# Fitting a minibinder to a Bet v I/major latex protein domain

The site on this Bet v I/major latex protein domain-containing protein poses a mixed chemical problem. It brings together a strand, a loop and part of a helix, with hydrophobic side chains lying among polar and charged groups. A binder must displace water from this surface while replacing the hydrogen bonds that the water supplied.

Target sequence: MALSGKLIGHVEISSKGDVFHDLFRHNPHQIVAISPDKLHDCELHAGERGVVGSTICWHYTLEGKRKTSKQIIEAVNEENHMIVFKVIGGDLVEEIYKTFTIIFHVEQKGDGQVATWTLEFEKPDISTPYPTSLMDYLCNLVKDMDAYSSTK

Starting minibinder, 90 residues: GRFHRLRASARYDRAADELTISIVEETDEGITRFDLVVPLDLEEARNADNVPIAADLYDITLRRVGDALEVTVTAIDSGETARSFADLLQ

Modelled complex:
């Protein structure tokens, strides 16, 4: 019985994928301004912002509770606007999961673009839930970013 | 009043040993679509007493239980449960 799991979410977007890639890598404080009820701060803890190997601490609210997530940028791919965040600290891996990786990318589908979140994780036991609340949060964050960028 | 709909379907990929549960949730805020990918090796399946299940065919049922989606994988001929879990729609 395997304790690993994966959760994949899709968001139809109007903005080009480089908008999201730039916000997550280089200008995450603008995301705070866009969606302050969801994301409160993005502290650089190590390395250079947006560069593979850098460490960011995100301060966010999920289900009415303030939370933190310390993450390393593990990989990027500019062709599909992919960013891989490995979670190395904070609530997700200190309280719930043994390992947790968050992957963002954008693909063209037909006339539009689709943003995709992929969550890969290892559960400490079978009773640990899939992170569907976090997935909803991440998808709604992208929707806020898309709405803002579309009105510029 | 407020109205919420959830549609779910499941498929098993024998080559990947993966059960995929596709969820479409419709709320006042819009539609959310996501896939839960659950590793599951049905050739090594065991019942609740950890006894191997010898079955060729399985049925997958989905049922909403409160705030969770209950997924049950059952051997068709014996009725033995290979996997049962309730996962969150919180």
């Amino acid at each position: 019985m395997a304790l690993s799991g994966k959760l994949i979410g899709h968001v139809e977007i109007s903005s080009k994928g480089d908008v999201f890639h730039d916000l997550f890598r280089h200008n995450p404080h603008q995301i705070v301004a866009i969606s302050p009820d969801k994301l409160h701060d993005c502290e650089l803890h190590a390395g250079e912002r947006g560069v593979v190997g850098s460490t960011i601490c995100w301060h966010y609210t999920l289900e009415g509770k303030r939370k933190t997530s310390k993450q390393i940028i593990e990989a990027v791919n500019e062709e599909n606007h992919m960013i891989v965040f490995k979670v190395i600290g904070g609530d997700l891996v200190e309280e719930i999961y043994k390992t947790f990786t968050i992957i963002f990318h954008v693909e063209q589908k037909g006339d539009g673009q689709v943003a995709t979140w992929t969550l890969e994780f290892e559960k400490p036991d079978i009773s640990t839930p899939y992170p569907t609340s976090l997935m909803d949060y991440l998808c709604n964050l992208v929707k806020d970013m898309d709405a803002y960028s579309s009105t510029k | 009043g407020r109205f919420h709909r959830l549609r779910a379907s499941a498929r098993y990929d024998r080559a990947a040993d993966e059960l995929t549960i596709s969820i479409v949730e419709e709320t006042d805020e819009g539609i959310t679509r996501f896939d839960l990918v659950v590793p599951l090796d049905l050739e090594e399946a065991r019942n609740a007493d950890n006894v191997p299940i010898a079955a060729d065919l399985y049925d997958i049922t989905l049922r909403r239980v409160g705030d969770a989606l209950e997924v049950t994988v059952t051997a068709i001929d014996s009725g033995e449960t290979a996997r049962s879990f309730a996962d969150l729609l919180q």

Initially, the binder's third strand pairs with a target strand, Asp35 and Val37 forming backbone hydrogen bonds with target Ile8 and Lys6. Binder Phe34, Leu36 and Val38 supply nonpolar contacts, while the binder's C-terminal end meets the target between Pro129 and Ser133.

Each edit is made on the working design, the best obtained so far. All structures and binding effects, however plausible, are computed predictions rather than measurements.

## Phenylalanine 34 to lysine and leucine 36 to isoleucine

This pair is predicted to be severely damaging. Beforehand, both binder residues touch target Leu7, with Phe34 also covering Thr132 and Met135, and Leu36 meeting Tyr130. Afterward, no reliable complex emerges. Burying lysine's charge is a plausible cause, although this design cannot separate the edits.

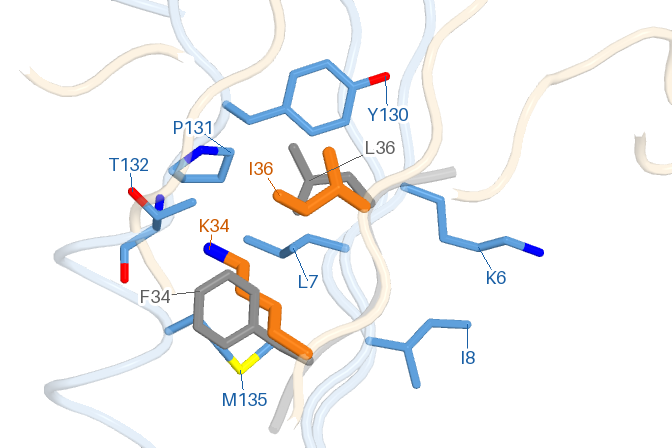
Phenylalanine 34 to lysine and leucine 36 to isoleucine, overlaid on the earlier pose near target Leu7, Tyr130 and Met135, with old side chains gray, new ones orange and target residues blue. Each close-up shows one of several predicted models, with close polar atoms joined by dashes; a bond that most other predictions lack is treated as absent in the text.

## Arginine 83 to asparagine and glutamine 90 to asparagine

These edits are predicted to be tolerated, but are not kept. Binder residue 83, in strand 7, gives up only glancing contacts with target Met1 and Ile126. The terminal Gln90 bonds through its backbone to target Ser133, whereas Asn90 touches Pro129 and hydrogen-bonds with Thr132 and Ser133. Such bonds may barely repay the cost of displacing water.

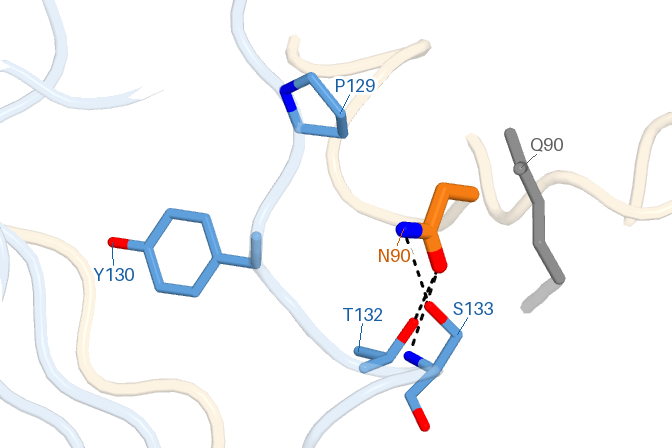
Glutamine 90 to asparagine near target Pro129, Thr132 and Ser133, with the old binder overlaid on the new pose.

## Leucine 36 to glutamate and leucine 89 to glutamine

The calculation strongly disfavors this design. Binder Leu36 rests against target Leu7 and Tyr130, while loop residue Leu89 only grazes Thr132. With both replaced, the binder cannot be placed with confidence. A carboxylate in nonpolar surroundings seems the likelier problem, but neither edit is tested alone.

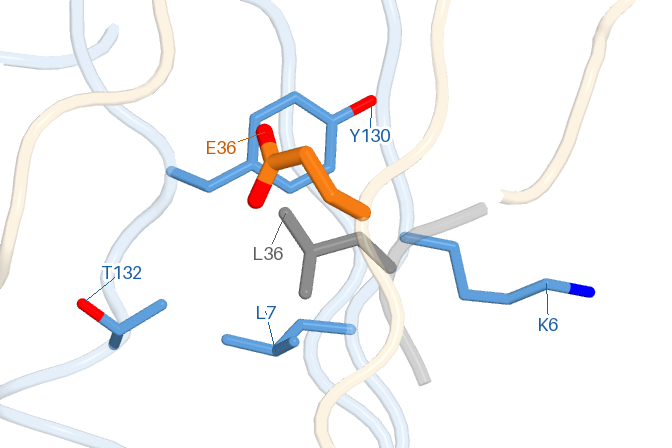
Leucine 36 to glutamate, overlaid on the earlier pose near target Leu7 and Tyr130.

## Isoleucine 31 to glutamate

The edit is predicted to be neutral, and Ile31 stays. Either residue at this strand 3 position merely brushes target Lys143, and the potential salt bridge does not form.

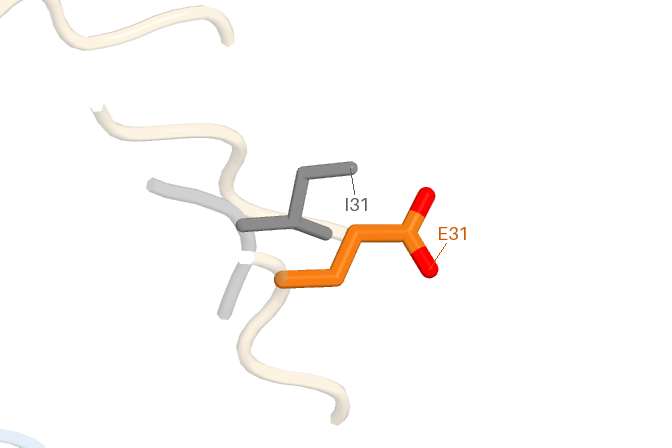
Isoleucine 31 to glutamate, with no target residue close enough to draw.

## Arginine 33 to lysine and leucine 36 to isoleucine

This variant is predicted to bind much more tightly and becomes the working design. Binder Arg33 only skims target Ile8, Gly9 and His10, but Lys33 forms a backbone hydrogen bond with His10, extending the strand pairing. Ile36 preserves the contacts with target Leu7 and Tyr130, and its β-branched shape generally suits strands.

Elsewhere, binder Thr32 gains a hydrogen bond to target Asp136. Binder Glu29 forms a salt bridge with target Lys38 while approaching the like-charged Asp136, and binder Val37 loses its bond to Tyr130. Better strand pairing may explain the gain, though neither edit can claim it alone. Isoleucine's acceptability here also points toward Lys34 as the trouble in the first design.

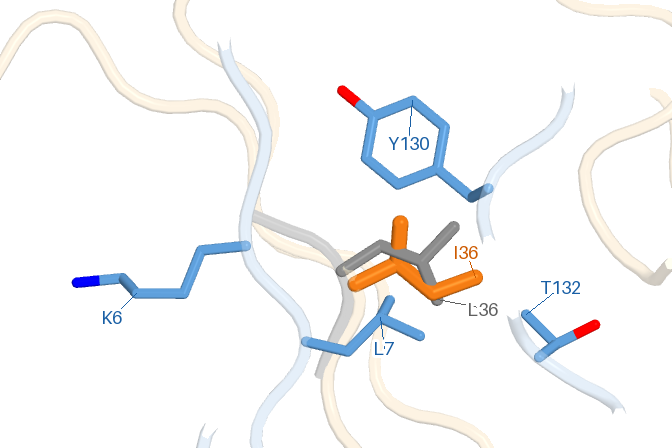
Leucine 36 to isoleucine near target Leu7 and Tyr130.

## Threonine 32 to serine

Serine is strongly disfavored by the calculation. On strand 3, binder Thr32 hydrogen-bonds to target Asp136 and lies against Cys139. Ser32 does neither, scarcely reaching Lys143, and the binder's Glu29 salt bridge disappears. Threonine's methyl group may both supply packing and orient the hydroxyl.

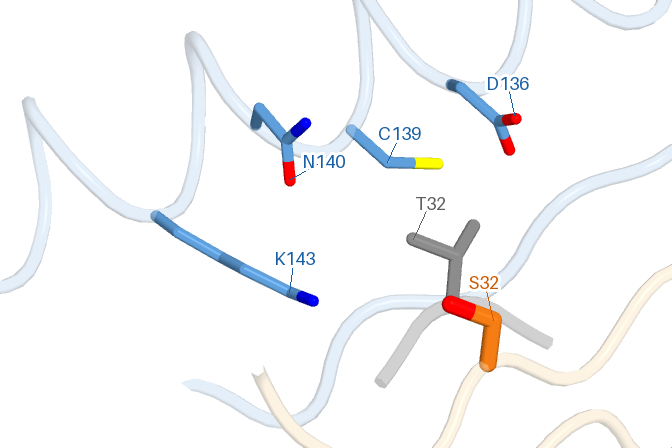
Threonine 32 to serine near target Asp136, Cys139 and Lys143.

## Isoleucine 31 to threonine

Much weaker binding is predicted. Binder Ile31 now makes a backbone hydrogen bond to target Lys143, which Thr31 retains. Binder Glu29 loses its links to target Lys38 and Asn140, while Leu88 gains a backbone bond to target Thr132. The local contacts do not explain so large a penalty.

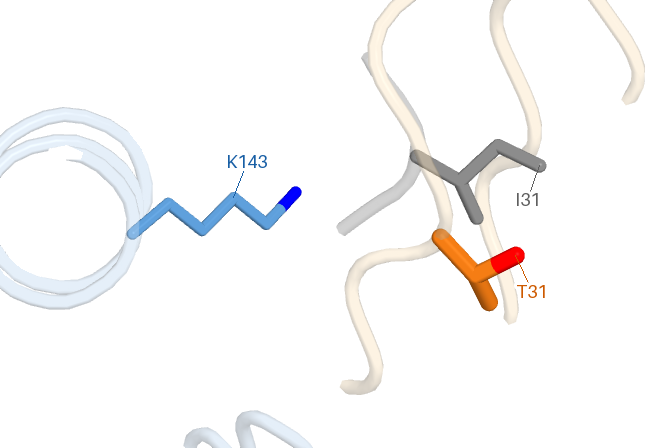
Isoleucine 31 to threonine beside target Lys143.

## Phenylalanine 34 to tryptophan

Enlarging the ring is predicted to be highly damaging. Binder Phe34 fits against Thr132 and Met135 of the target helix, whereas the tryptophan variant has no dependable binding geometry. The indole may be too bulky to fit beside the paired strands.

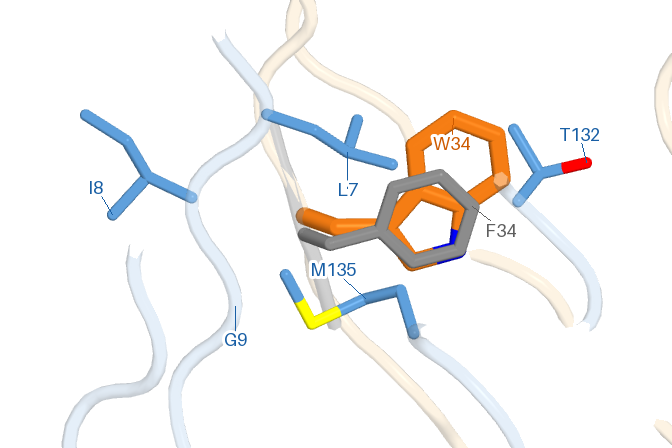
Phenylalanine 34 to tryptophan near target Leu7, Thr132 and Met135.

## Glutamate 29 to lysine and leucine 88 to lysine

Together, these loop edits are predicted to weaken binding greatly. Binder Glu29 engages target Lys38 and Asn140, despite the nearby acids Asp136 and Asp144, while Lys29 makes no lasting contact. Binder residue 88 exchanges packing against target Tyr130 for a backbone bond to it and contact with Pro129.

The binder's tail gains other contacts, but its Val38 and Pro39 lose their packing against the target. Tail contacts may be poor compensation for a loosened strand, though the blame cannot be divided between the edits.

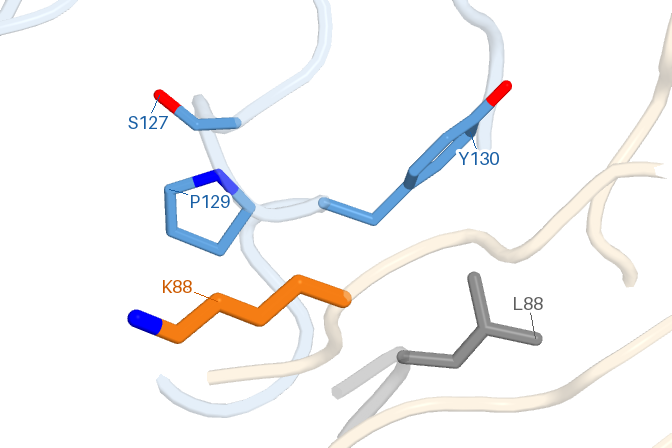
Leucine 88 to lysine near target Ser127, Pro129 and Tyr130.

## Valine 38 to asparagine

The calculation heavily disfavors this edit. Binder Val38 sits against target Tyr130, but Asn38 has only marginal contact with that residue and Ala2. The binder's Glu29 salt bridge is also lost. A polar amide is probably a poorer partner for the aromatic ring, and asparagine is less suited to strands than valine.

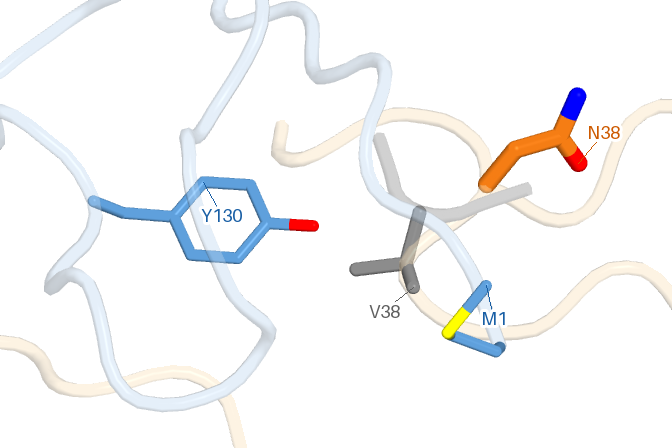
Valine 38 to asparagine near target Met1 and Tyr130.

## Phenylalanine 34 to alanine and phenylalanine 85 to tyrosine

This combination is predicted to be very damaging, and it yields no convincing complex. Alanine is too short to replace binder Phe34 against target Thr132 and Met135, which probably accounts for the loss. Binder Phe85, in strand 7, has no persistent target contact, but its new hydroxyl could affect the fold.

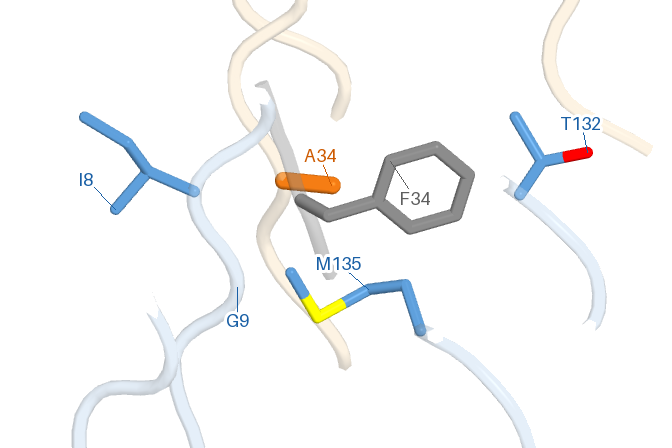
Phenylalanine 34 to alanine near target Thr132 and Met135.

## Threonine 32 to asparagine and phenylalanine 34 to tryptophan

The double variant is predicted to bind far more weakly. Binder Trp34 finds a place this time, touching target Leu7 and Thr132 but not Met135. Asn32 loses threonine's hydrogen bond to target Asp136 and its packing against Cys139. Either edit could be responsible, since both positions have been sensitive to single changes.

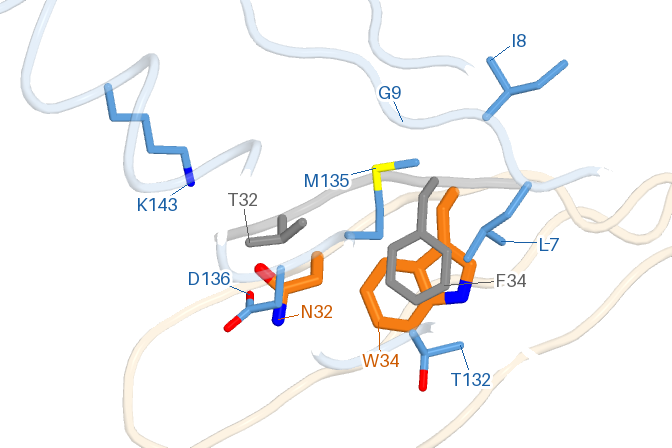
Threonine 32 to asparagine and phenylalanine 34 to tryptophan near target Leu7, Thr132, Met135 and Asp136.

## Histidine 4 to serine

This edit is predicted to be highly advantageous and joins Lys33 and Ile36 in the working design. Neither residue at this binder loop position makes steady contact with the target, yet the binder shifts. Its Phe34 regains target Leu7, its Val37 recovers the backbone bond to Tyr130, and its Glu44 hydrogen-bonds to the backbone of Met1.

Binder Glu25 and Glu29 no longer lie close to target Asp136, which may relieve repulsion. The Glu29 salt bridge goes too, so its loss alone is a doubtful explanation for earlier setbacks. The effect appears indirect, and the contacts do not show how serine causes it.

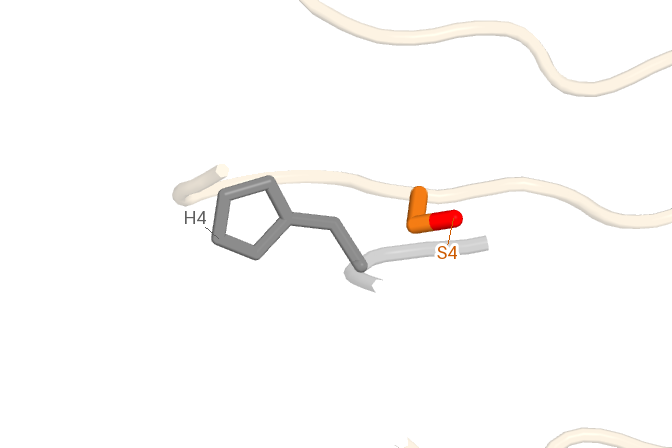
Histidine 4 to serine, with no target residue near enough to draw.

## Alanine 54 to valine

Valine is predicted to be tolerated, but is not adopted. Both residues in this binder loop touch target Ser127 and Pro129 and share a backbone hydrogen bond with Tyr130. The added methyl groups find no new partner.

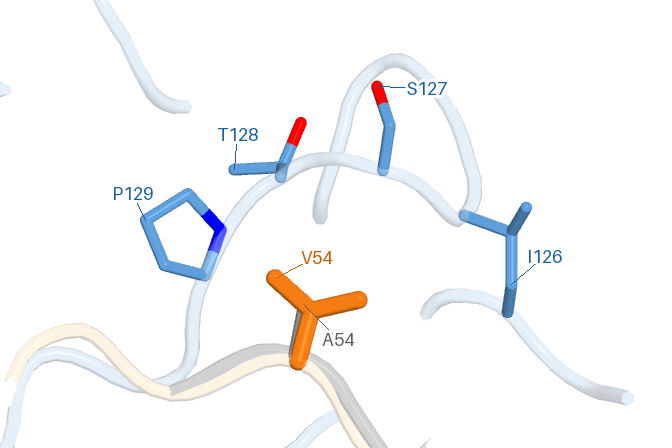
Alanine 54 to valine near target Ser127 and Pro129.

## Alanine 54 to phenylalanine

Predicted binding is essentially unchanged, so the binder retains Ala54. The ring trades target Pro129 for Ile126, keeping the Ser127 contact and the backbone bond with Tyr130. This position seems to depend more on its main chain than on side-chain size.

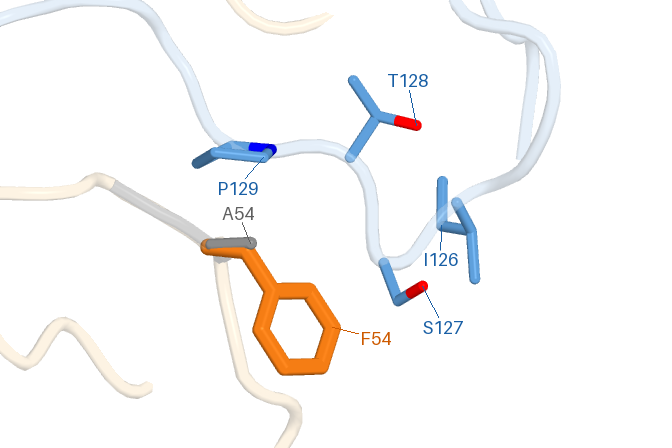
Alanine 54 to phenylalanine near target Ile126, Ser127 and Pro129.

## Leucine 57 to histidine

The calculation neither favors nor disfavors histidine, and leucine remains. In its loop, binder Leu57 touches target Thr132 and Ser133 and makes a backbone bond to Thr132. His57 keeps Ser133 and hydrogen-bonds to target Glu63, while binder Asp56 rearranges its contacts. Gains and losses apparently cancel.

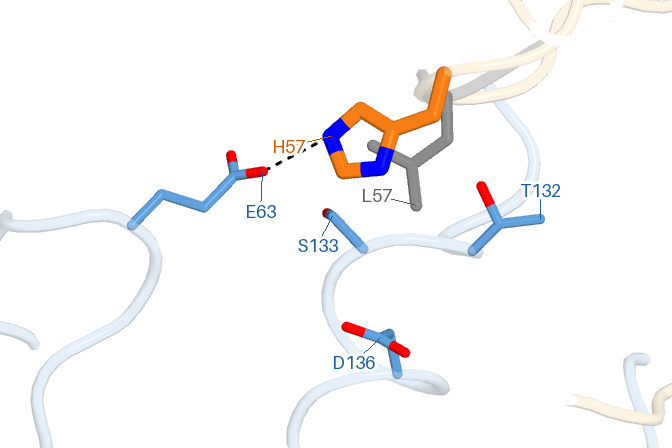
Leucine 57 to histidine near target Glu63, Thr132 and Ser133.

## What the target asks of a binder

The best design carries histidine 4 to serine, arginine 33 to lysine and leucine 36 to isoleucine, and is predicted to bind much more tightly than the starting binder.

Final sequence: GRFSRLRASARYDRAADELTISIVEETDEGITKFDIVVPLDLEEARNADNVPIAADLYDITLRRVGDALEVTVTAIDSGETARSFADLLQ

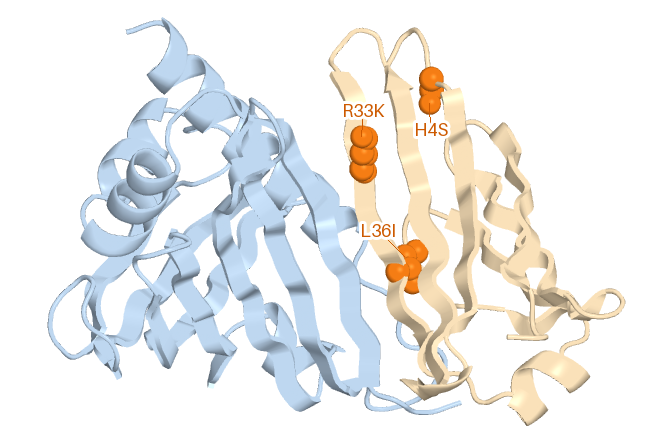
The final complex, with the target pale blue, the binder pale orange and side chains that differ from the start as orange spheres.

The predictions favor a binder strand whose residues 33, 35 and 37 pair with the backbone of target His10, Ile8 and Lys6. Alternating with them are nonpolar side chains of suitable size: Phe34 against target Leu7 and Thr132, Ile36 against Leu7 and Tyr130, and Val38 against Tyr130. Binder residues 53 to 58 add a second contact region around target Tyr130 to Ser133, where Asp56 supplies hydrogen bonds and positions 54 and 57 accept some variety.

The calculations also prefer binder Ile31 to threonine, Thr32 to serine, and Ser4 to histidine, although none is a principal final contact. They argue against charged or polar replacements at 34, 36 and 38, and against enlarging or removing the Phe34 ring, with the caution that several of those edits are seen only in pairs.